# A helical minibinder against a bacterial fructose phosphotransferase

The starting design is an 85-residue minibinder that lays an N-terminal loop and two helices against bacterial protein-N(pi)-phosphohistidine--D-fructose phosphotransferase.

Target: MYIVCVAACPTGVAHTYMAAEALEMVGRQRGHEVKVETQGGMGVENEITADDLARAGAVIIAADVAITGKERFDGMMKLECSVADPIKFGEAVFEAIEAEIANG

Starting design: SVFFFMTDEELEAFLQGVMSRIIDRHARALRRAIRDGDTRRARITRRRLIRLIRNRDAFIEEMKEAYREAVAAYKRAMGIPDDDQ

This is the structural model for those sequences.
């Protein structure tokens, strides 16, 4: 499935990059295609576009702060968690969104 | 998890790969912005790319800290003793 993500952290760039890497690795290992936008000390990077949203089946928001442009995801199946959750418990993050997909 | 139980050498190699992929992505985006004549996007992307290259080692050290925090939190959640003081 195509899953789009936002990783956002108020401190430093490293946590957003680690979360993004974890989301990409775990998601691909579970058979998903994953794109991660980061919102951190470098600003918005790898931005999720309207074309991405048209393809996406679900959204993961891994953020410790309110993200920019959250309204883009209104009406989509979405999981919200901390920026650290993909790093610590990446499998559980994908299990949770997969369960939501199966029920929807 | 694929992330956990890396030696220091494996972690260093892994994080070098992460930084290389991020830098490559910005380099490709910069080339695209220049090709498209988008001078504002090119300026922003160039500045980000320079910051990534100049601070590569510092970002790797910060990512090592994030990794170690995550491993410690995982061990606590799974009931695995954290022996090494």
């Amino acid at each position: 499935m195509y899953i789009v993500c936002v990783a956002a952290c108020p401190t430093g760039v490293a946590h957003t990059y680690m979360a993004a890497e974890a989301l990409e690795m775990v998601g691909r290992q579970r058979g998903h295609e994953v794109k991660v936008e980061t919102q951190g000390g470098m600003g918005v990077e790898n931005e999720i576009t309207a074309d991405d949203l048209a393809r996406a089946g679900a959204v993961i928001i891994a953020a410790d702060v309110a993200i920019t442009g959250k309204e883009r995801f209104d009406g989509m199946m979405k999981l919200e968690c901390s920026v650290a959750d993909p790093i610590k418990f990446g499998e559980a993050v994908f299990e949770a969104i997969e369960a939501e997909i199966a029920n929807g | 998890s694929v992330f956990f139980f890396m030696t220091d050498e494996e972690l260093e190699a892994f994080l070098q790969g992460v930084m290389s992929r991020i830098i490559d992505r910005h380099a490709r985006a910069l080339r695209r912005a220049i090709r498209d004549g988008d001078t504002r996007r090119a300026r922003i992307t160039r500045r980000r790319l320079i910051r990534l290259i100049r601070n590569r080692d510092a970002f790797i050290e910060e990512m090592k800290e994030a990794y170690r925090e995550a491993v410690a939190a995982y061990k606590r959640a799974m009931g695995i003793p954290d022996d090494d003081q």

The loop and first helix cover the target helix bearing Tyr17, Glu21 and Met25. The second helix runs from the target's Met42 loop, past its Ala14 and Met18, to its Ile87, Lys88 and Phe89. All structures and binding effects here are computed predictions, not laboratory measurements. Each candidate is made from, and compared with, the best design so far.

## Along the target's central helix and its flanks

Consider Phe4→Ala with Met63→Ala, where the phenylalanine rests on target Lys88 and the methionine on target Ala14 and Met18. Predicted binding worsens sharply, and no reliable pose emerges. Either truncation could remove important hydrophobic packing.

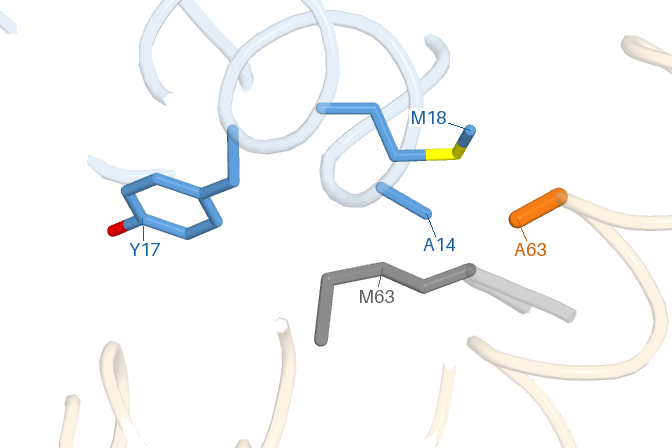
Met63→Ala, with the old side chain gray, the new one orange, and target Ala14, Tyr17 and Met18 blue. The close-ups each come from a single predicted structure, whose polar contacts are dashed; some don't hold up in repeat predictions, and the text doesn't count them.

Leu15→Ile and Phe59→Glu replace a leucine grazing target Met18 and a ring against target Val13. The takeaway is that predicted binding deteriorates badly. The binder cannot be placed with confidence; a carboxylate beside a nonpolar patch is one possible cause.

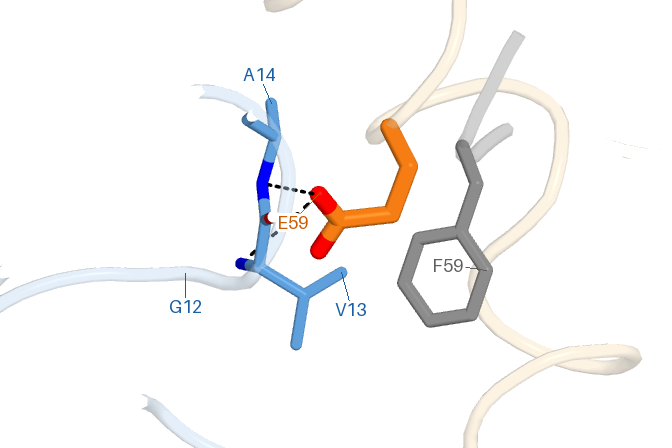
Phe59→Glu beside target Gly12, Val13 and Ala14.

Phe14→Ile and Arg25→Asp alter a ring lying on target Glu21 and Met25 and an arginine brushing target Asn46. Modelled binding is judged far worse. With no trustworthy pose, I can only suspect that isoleucine covers less than the ring does.

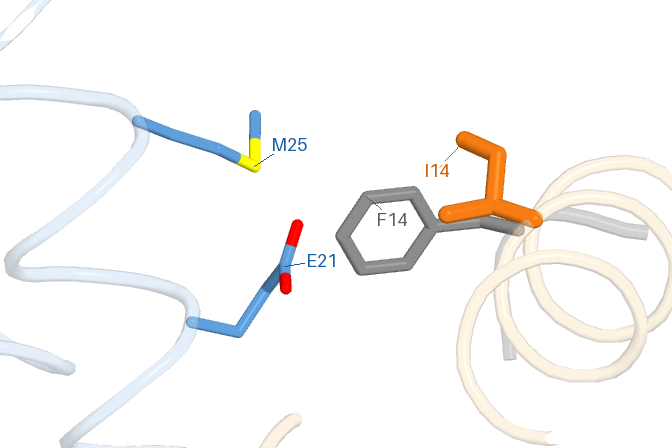
Phe14→Ile laid onto the earlier design's pose, near target Glu21 and Met25.

Arg21→Ala, Arg48→Tyr and Leu52→Arg come together. The original residues respectively form a salt bridge with target Glu21, hydrogen-bond to the backbone of target Met42 and Val44, and lean on target Tyr17 and Met42. The candidate is predicted to lose heavily and has no dependable pose. Losing the salt bridge or putting charge into nonpolar packing could be responsible.

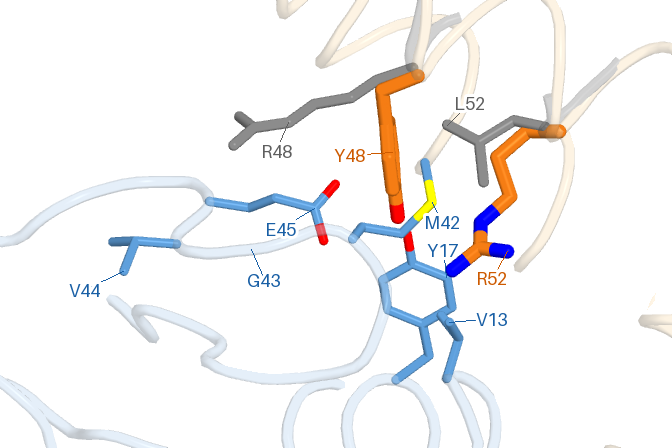
Arg48→Tyr and Leu52→Arg laid onto the earlier design's pose, near target Tyr17, Met42 and Val44.

Phe4→Trp and Ala73→Tyr enlarge residues touching target Lys88, while Arg25→Leu changes one skimming target Asn46. In their presence, computed binding appears greatly diminished. No convincing pose is found, perhaps because the larger rings crowd that lysine.

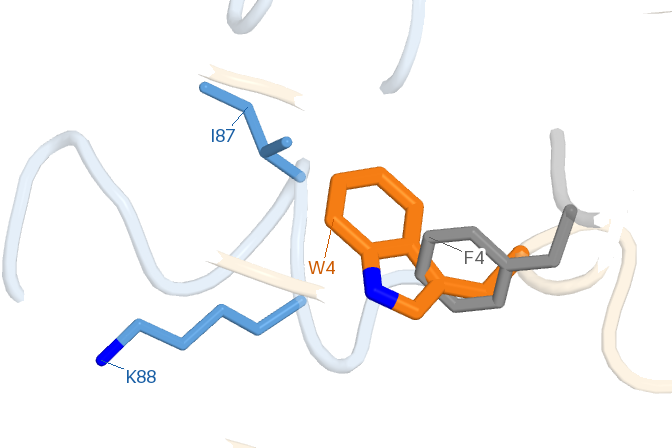
Phe4→Trp beside target Ile87 and Lys88.

Next come Leu15→Ala, Ser20→Asp and Ala66→Ile. The leucine just reaches target Met18, the serine has no stable target contact, and the alanine sits on target His15. The predicted call is better binding, and all three carry forward. Binder Ile66 now spans target Ala14, His15, Met18 and Ile87, while Ala15 and Asp20 of the binder make no lasting contact. Filling that hollow is the likeliest explanation, though it is not isolated.

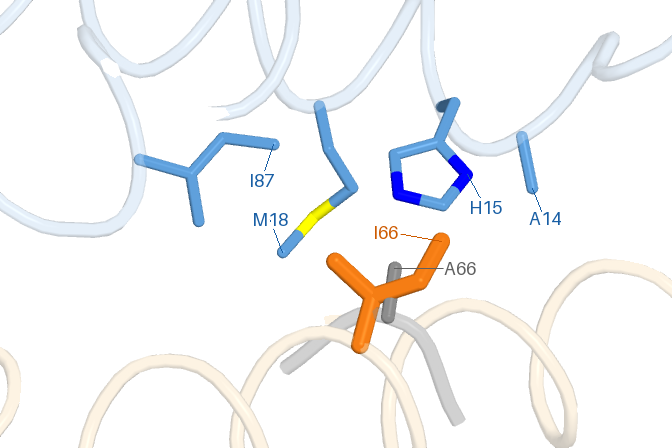
Ala66→Ile among target Ala14, His15, Met18 and Ile87.

## Under the binder's second helix

Consider Ala70→Phe and Ala73→Gly, where both alanines meet target Lys88 and the first also meets target Ile87. Predicted binding worsens. The ring adds target Ala84, and binder Arg25 pairs with target Glu24, but the glycine loses contact. Binder Ile66 also leaves target Ile87, and binder Ala77 leaves target Phe89, suggesting that the ring props the helix away or glycine loosens it.

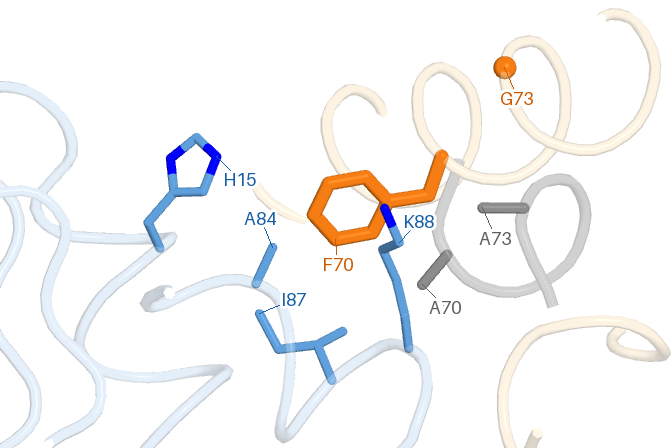
Ala70→Phe and Ala73→Gly near target His15, Ala84, Ile87 and Lys88.

Met63→Trp replaces a side chain now nestled against target Ala14, Tyr17 and Met18, and Tyr74→Asp removes a ring from target Phe89. Here, expected binding deteriorates steeply. Tryptophan keeps only target Met18, aspartate merely grazes target Lys88, and binder Ile66 loses target Ala14 and Met18. Disrupted packing probably outweighs a new salt bridge from binder Arg48 to target Glu45.

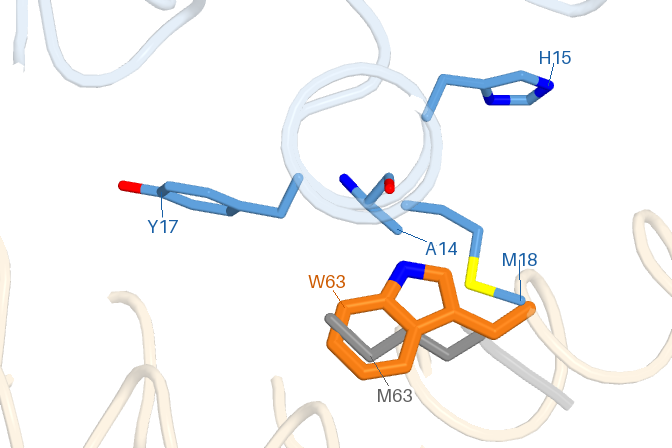
Met63→Trp beside target Ala14, His15, Tyr17 and Met18.

Glu62→Ala trims a contact with target Ala14, and Ala70→Arg lengthens the residue facing target Ile87 and Lys88. Modelled binding is judged much worse. The new alanine scarcely reaches its partner, the arginine lies on target Ala84 instead, and binder Phe3 and Ile66 both lose target Ile87. Arginine may be too large here.

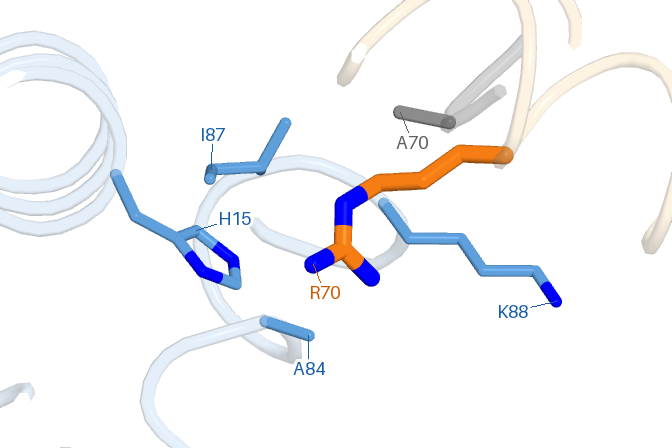
Ala70→Arg near target His15, Ala84, Ile87 and Lys88.

Arg48→Gln and Phe59→Asn change the hydrogen-bond donor to the backbone of target Met42 and Val44, and the ring on target Val13. The prediction is roughly a tie, and neither is kept. Glutamine retains the bond to target Met42, while asparagine only brushes target Val13 and Ala14. Apparently neither original side chain is essential.

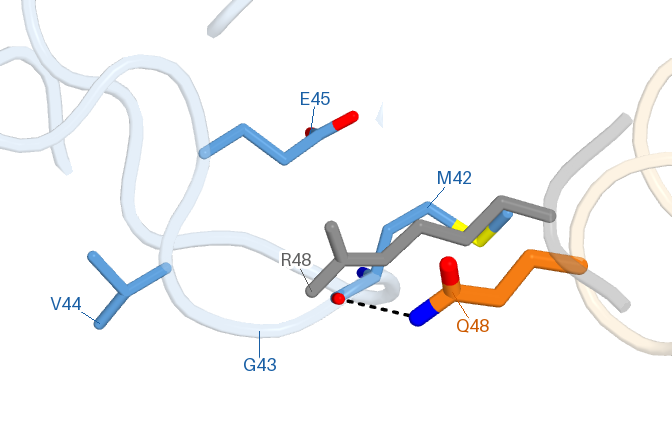
Arg48→Gln beside target Met42, Gly43, Val44 and Glu45.

Met63→Leu and Ile66→Met exchange hydrophobic residues that together cover target Ala14, His15, Tyr17, Met18 and Ile87. With both present, computed binding appears much diminished. Leucine misses target Tyr17, and target Ile87 loses both binder position 66 and binder Phe3. Shape seems to matter beyond hydrophobicity.

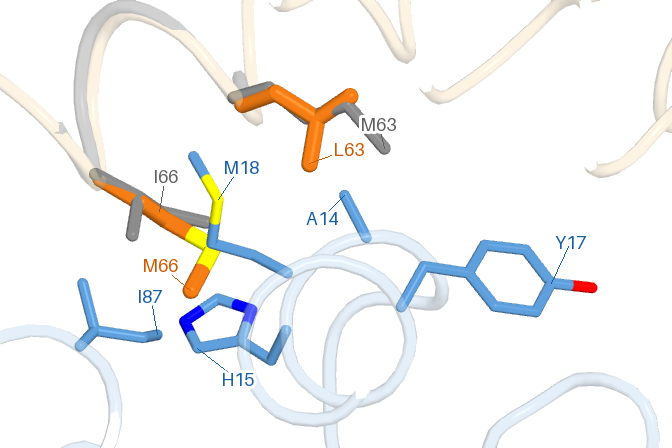
Ile66→Met and Met63→Leu among target Ala14, His15, Tyr17, Met18 and Ile87.

Now take Ile22→Gln, Arg48→Leu and Met63→Phe, at residues contacting, respectively, the target's Tyr17, its Met42 loop, and its Ala14, Tyr17 and Met18. The predicted call is far weaker binding. Glutamine still touches target Tyr17, but phenylalanine does not, and leucine's side chain cannot hydrogen-bond to the loop. Either loss could contribute.

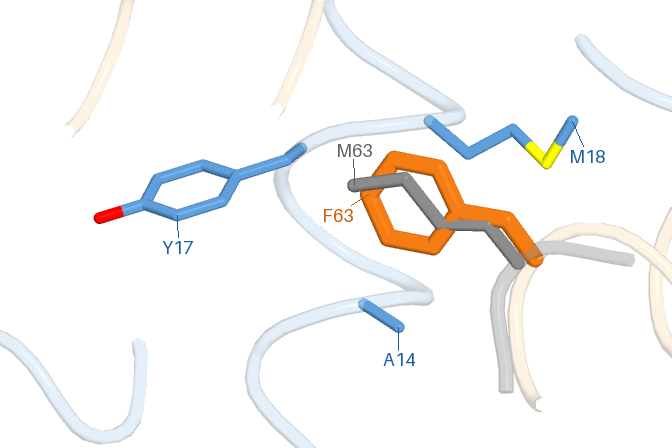
Met63→Phe beside target Ala14, Tyr17 and Met18.

## Around the target's Met42 loop

Consider Ser1→Asn, at a residue grazing target Glu91, with His26→Lys, at one hydrogen-bonded to target Glu45. Predicted binding improves, and both carry forward. Lysine forms a salt bridge with that glutamate and a hydrogen bond to the backbone of target Met42, plausibly helped by its charge and reach. Asparagine stays peripheral but may contribute, since neighbouring Val2 gains target Gln29. Binder Arg48 and Leu52 give up target Val44 and Tyr17, respectively.

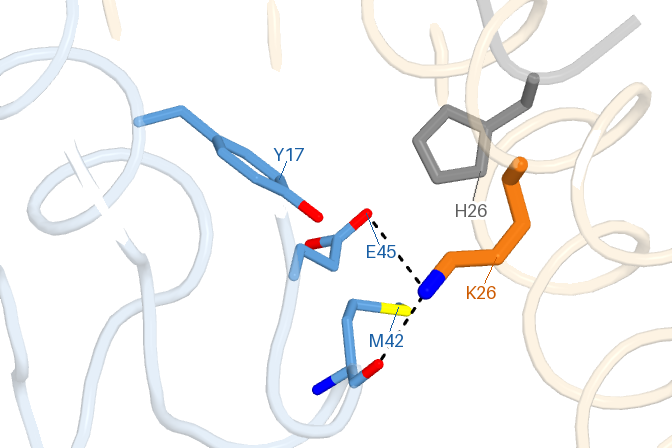
His26→Lys near target Tyr17, Met42 and Glu45.

Val18→Met, Arg48→Tyr and Ala70→Val alter contacts with, respectively, the target's Glu21, its Met42, and its Ile87 and Lys88. The upshot is a large drop in predicted binding. Methionine adds target Met18, tyrosine bonds to the backbone of target Met42, and valine keeps the alanine's partners. However, binder Lys26 loses its backbone bond and binder Phe14 loses target Met18, so the newcomers may displace useful contacts.

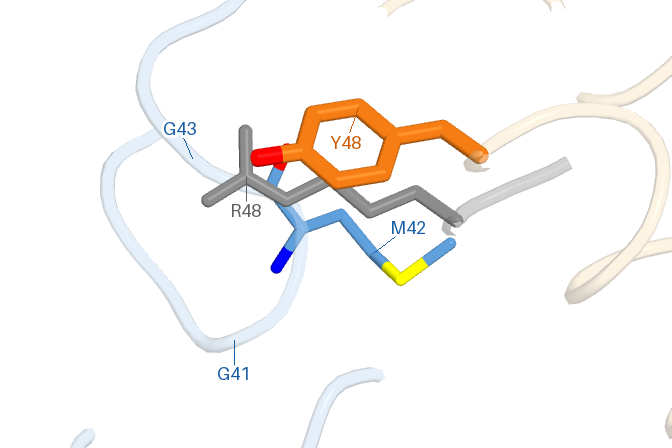
Arg48→Tyr beside target Gly41, Met42 and Gly43.

## Across the target face, from Ile87 to Glu45

Phe3→Ala, Phe14→Asn and Ile66→Val shrink both rings on target Met25 and the isoleucine spanning target Ala14 to Ile87. Modelled binding is judged far worse. The pose shifts, alanine and asparagine hold no steady contact, and valine misses target Ala14. Losing so much nonpolar surface probably unseats the binder.

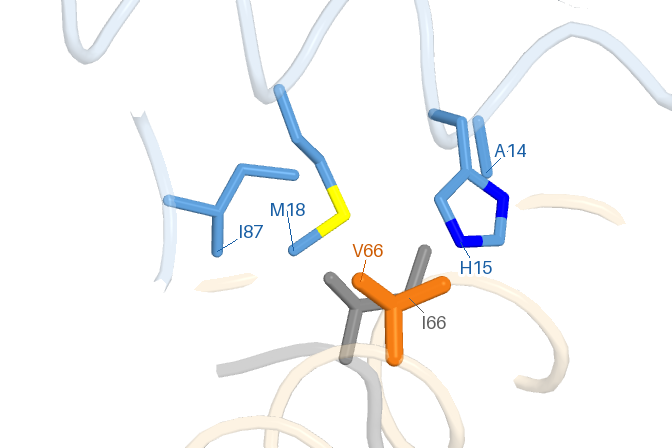
Ile66→Val among target Ala14, His15, Met18 and Ile87.

Phe59→Leu changes the residue on target Val13, and Ala70→Thr the one against target Ile87 and Lys88. Against the best design so far, this candidate is predicted to lose badly. Both keep their partners, and leucine adds target Ala14, but binder Phe4, Lys26 and Ile66 lose target Lys88, Met42 and Ile87, respectively. Threonine's branch may disturb a close fit.

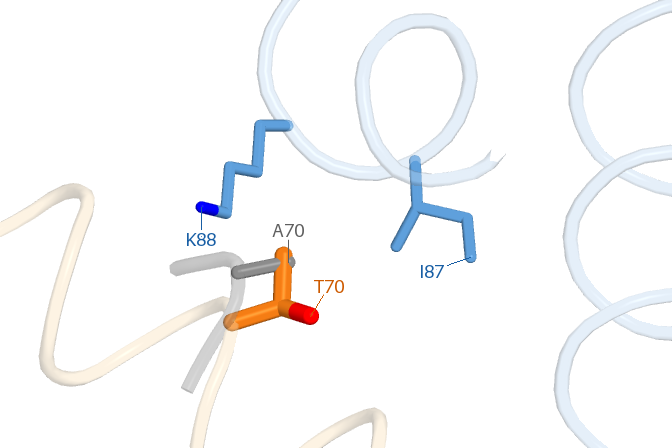
Ala70→Thr beside target Ile87 and Lys88.

Val18→Leu lengthens a residue on target Glu21, while Ile22→Val shortens one on target Tyr17. In their presence, computed binding appears enhanced, and both are kept. Leucine reaches target Tyr17, Met18 and Glu21, and valine preserves the tyrosine contact. The smaller residue may make room for the larger, one helical turn away.

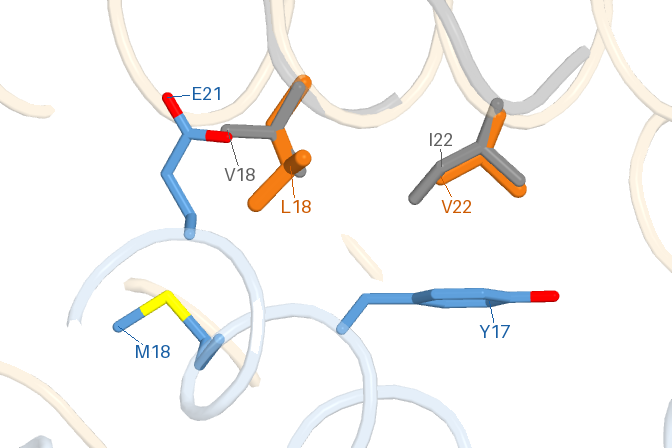
Val18→Leu and Ile22→Val against target Tyr17, Met18 and Glu21.

Look now at Lys26→Arg and Ala70→Met. The lysine holds target Glu45 and the backbone of target Met42; the alanine meets target Ile87 and Lys88. The predicted call is greatly reduced binding. Those contacts all survive, so they do not explain the result. Binder Val2, Phe4 and Phe14 lose target Gln29, Lys88 and Met18, respectively, perhaps in response to the added bulk.

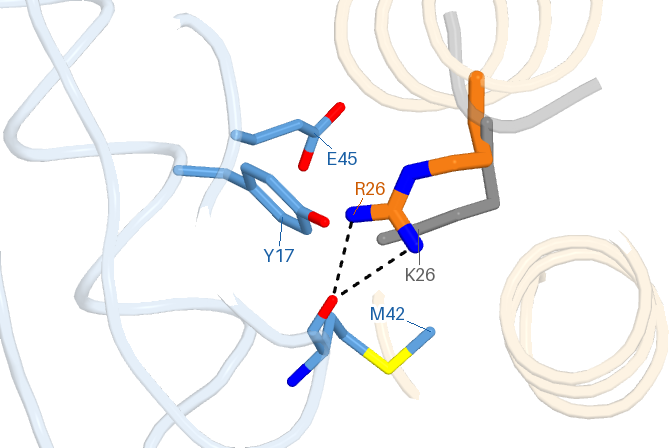
Lys26→Arg near target Tyr17, Met42 and Glu45.

## The whole interface

The best design overall carries Ser1→Asn, Leu15→Ala, Val18→Leu, Ser20→Asp, Ile22→Val, His26→Lys and Ala66→Ile. It is predicted to bind far better than the start, with a confidently modelled interface.

Final design: NVFFFMTDEELEAFAQGLMDRVIDRKARALRRAIRDGDTRRARITRRRLIRLIRNRDAFIEEMKEIYREAVAAYKRAMGIPDDDQ

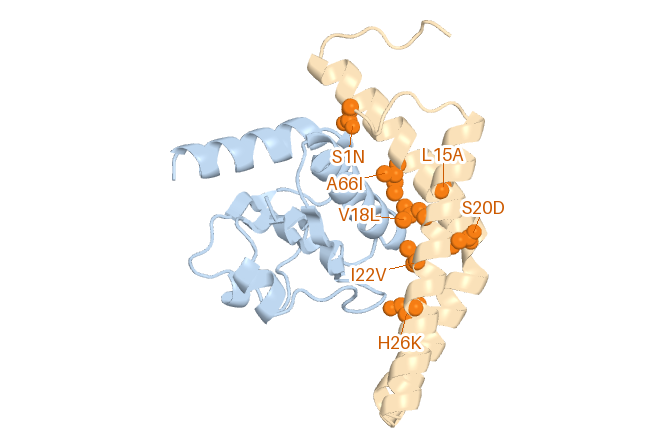
The final complex, with the target pale blue, the binder pale orange, and side chains that differ from the start as orange spheres.

The predictions favor closely fitted hydrophobic side chains over target Ala14, Tyr17, Met18 and Ile87: on the binder, flexible Met63, branched Ile66, and Leu18 paired with Val22. Around these, they favor keeping the binder's aromatic Phe3, Phe4, Phe14 and Tyr74. Positive charges suit the target's glutamates, with binder Arg21 facing target Glu21 and binder Lys26 facing target Glu45. Binder positions 48 and 59 look more forgiving, accepting glutamine and asparagine together.

The predictions disfavor enlarging binder Ala70, replacing binder Met63, or stripping the rings from target Met25. Every such candidate fares worse, although each carries other substitutions too. Added bulk seems to pay where it fills available space and leaves the main packing seated.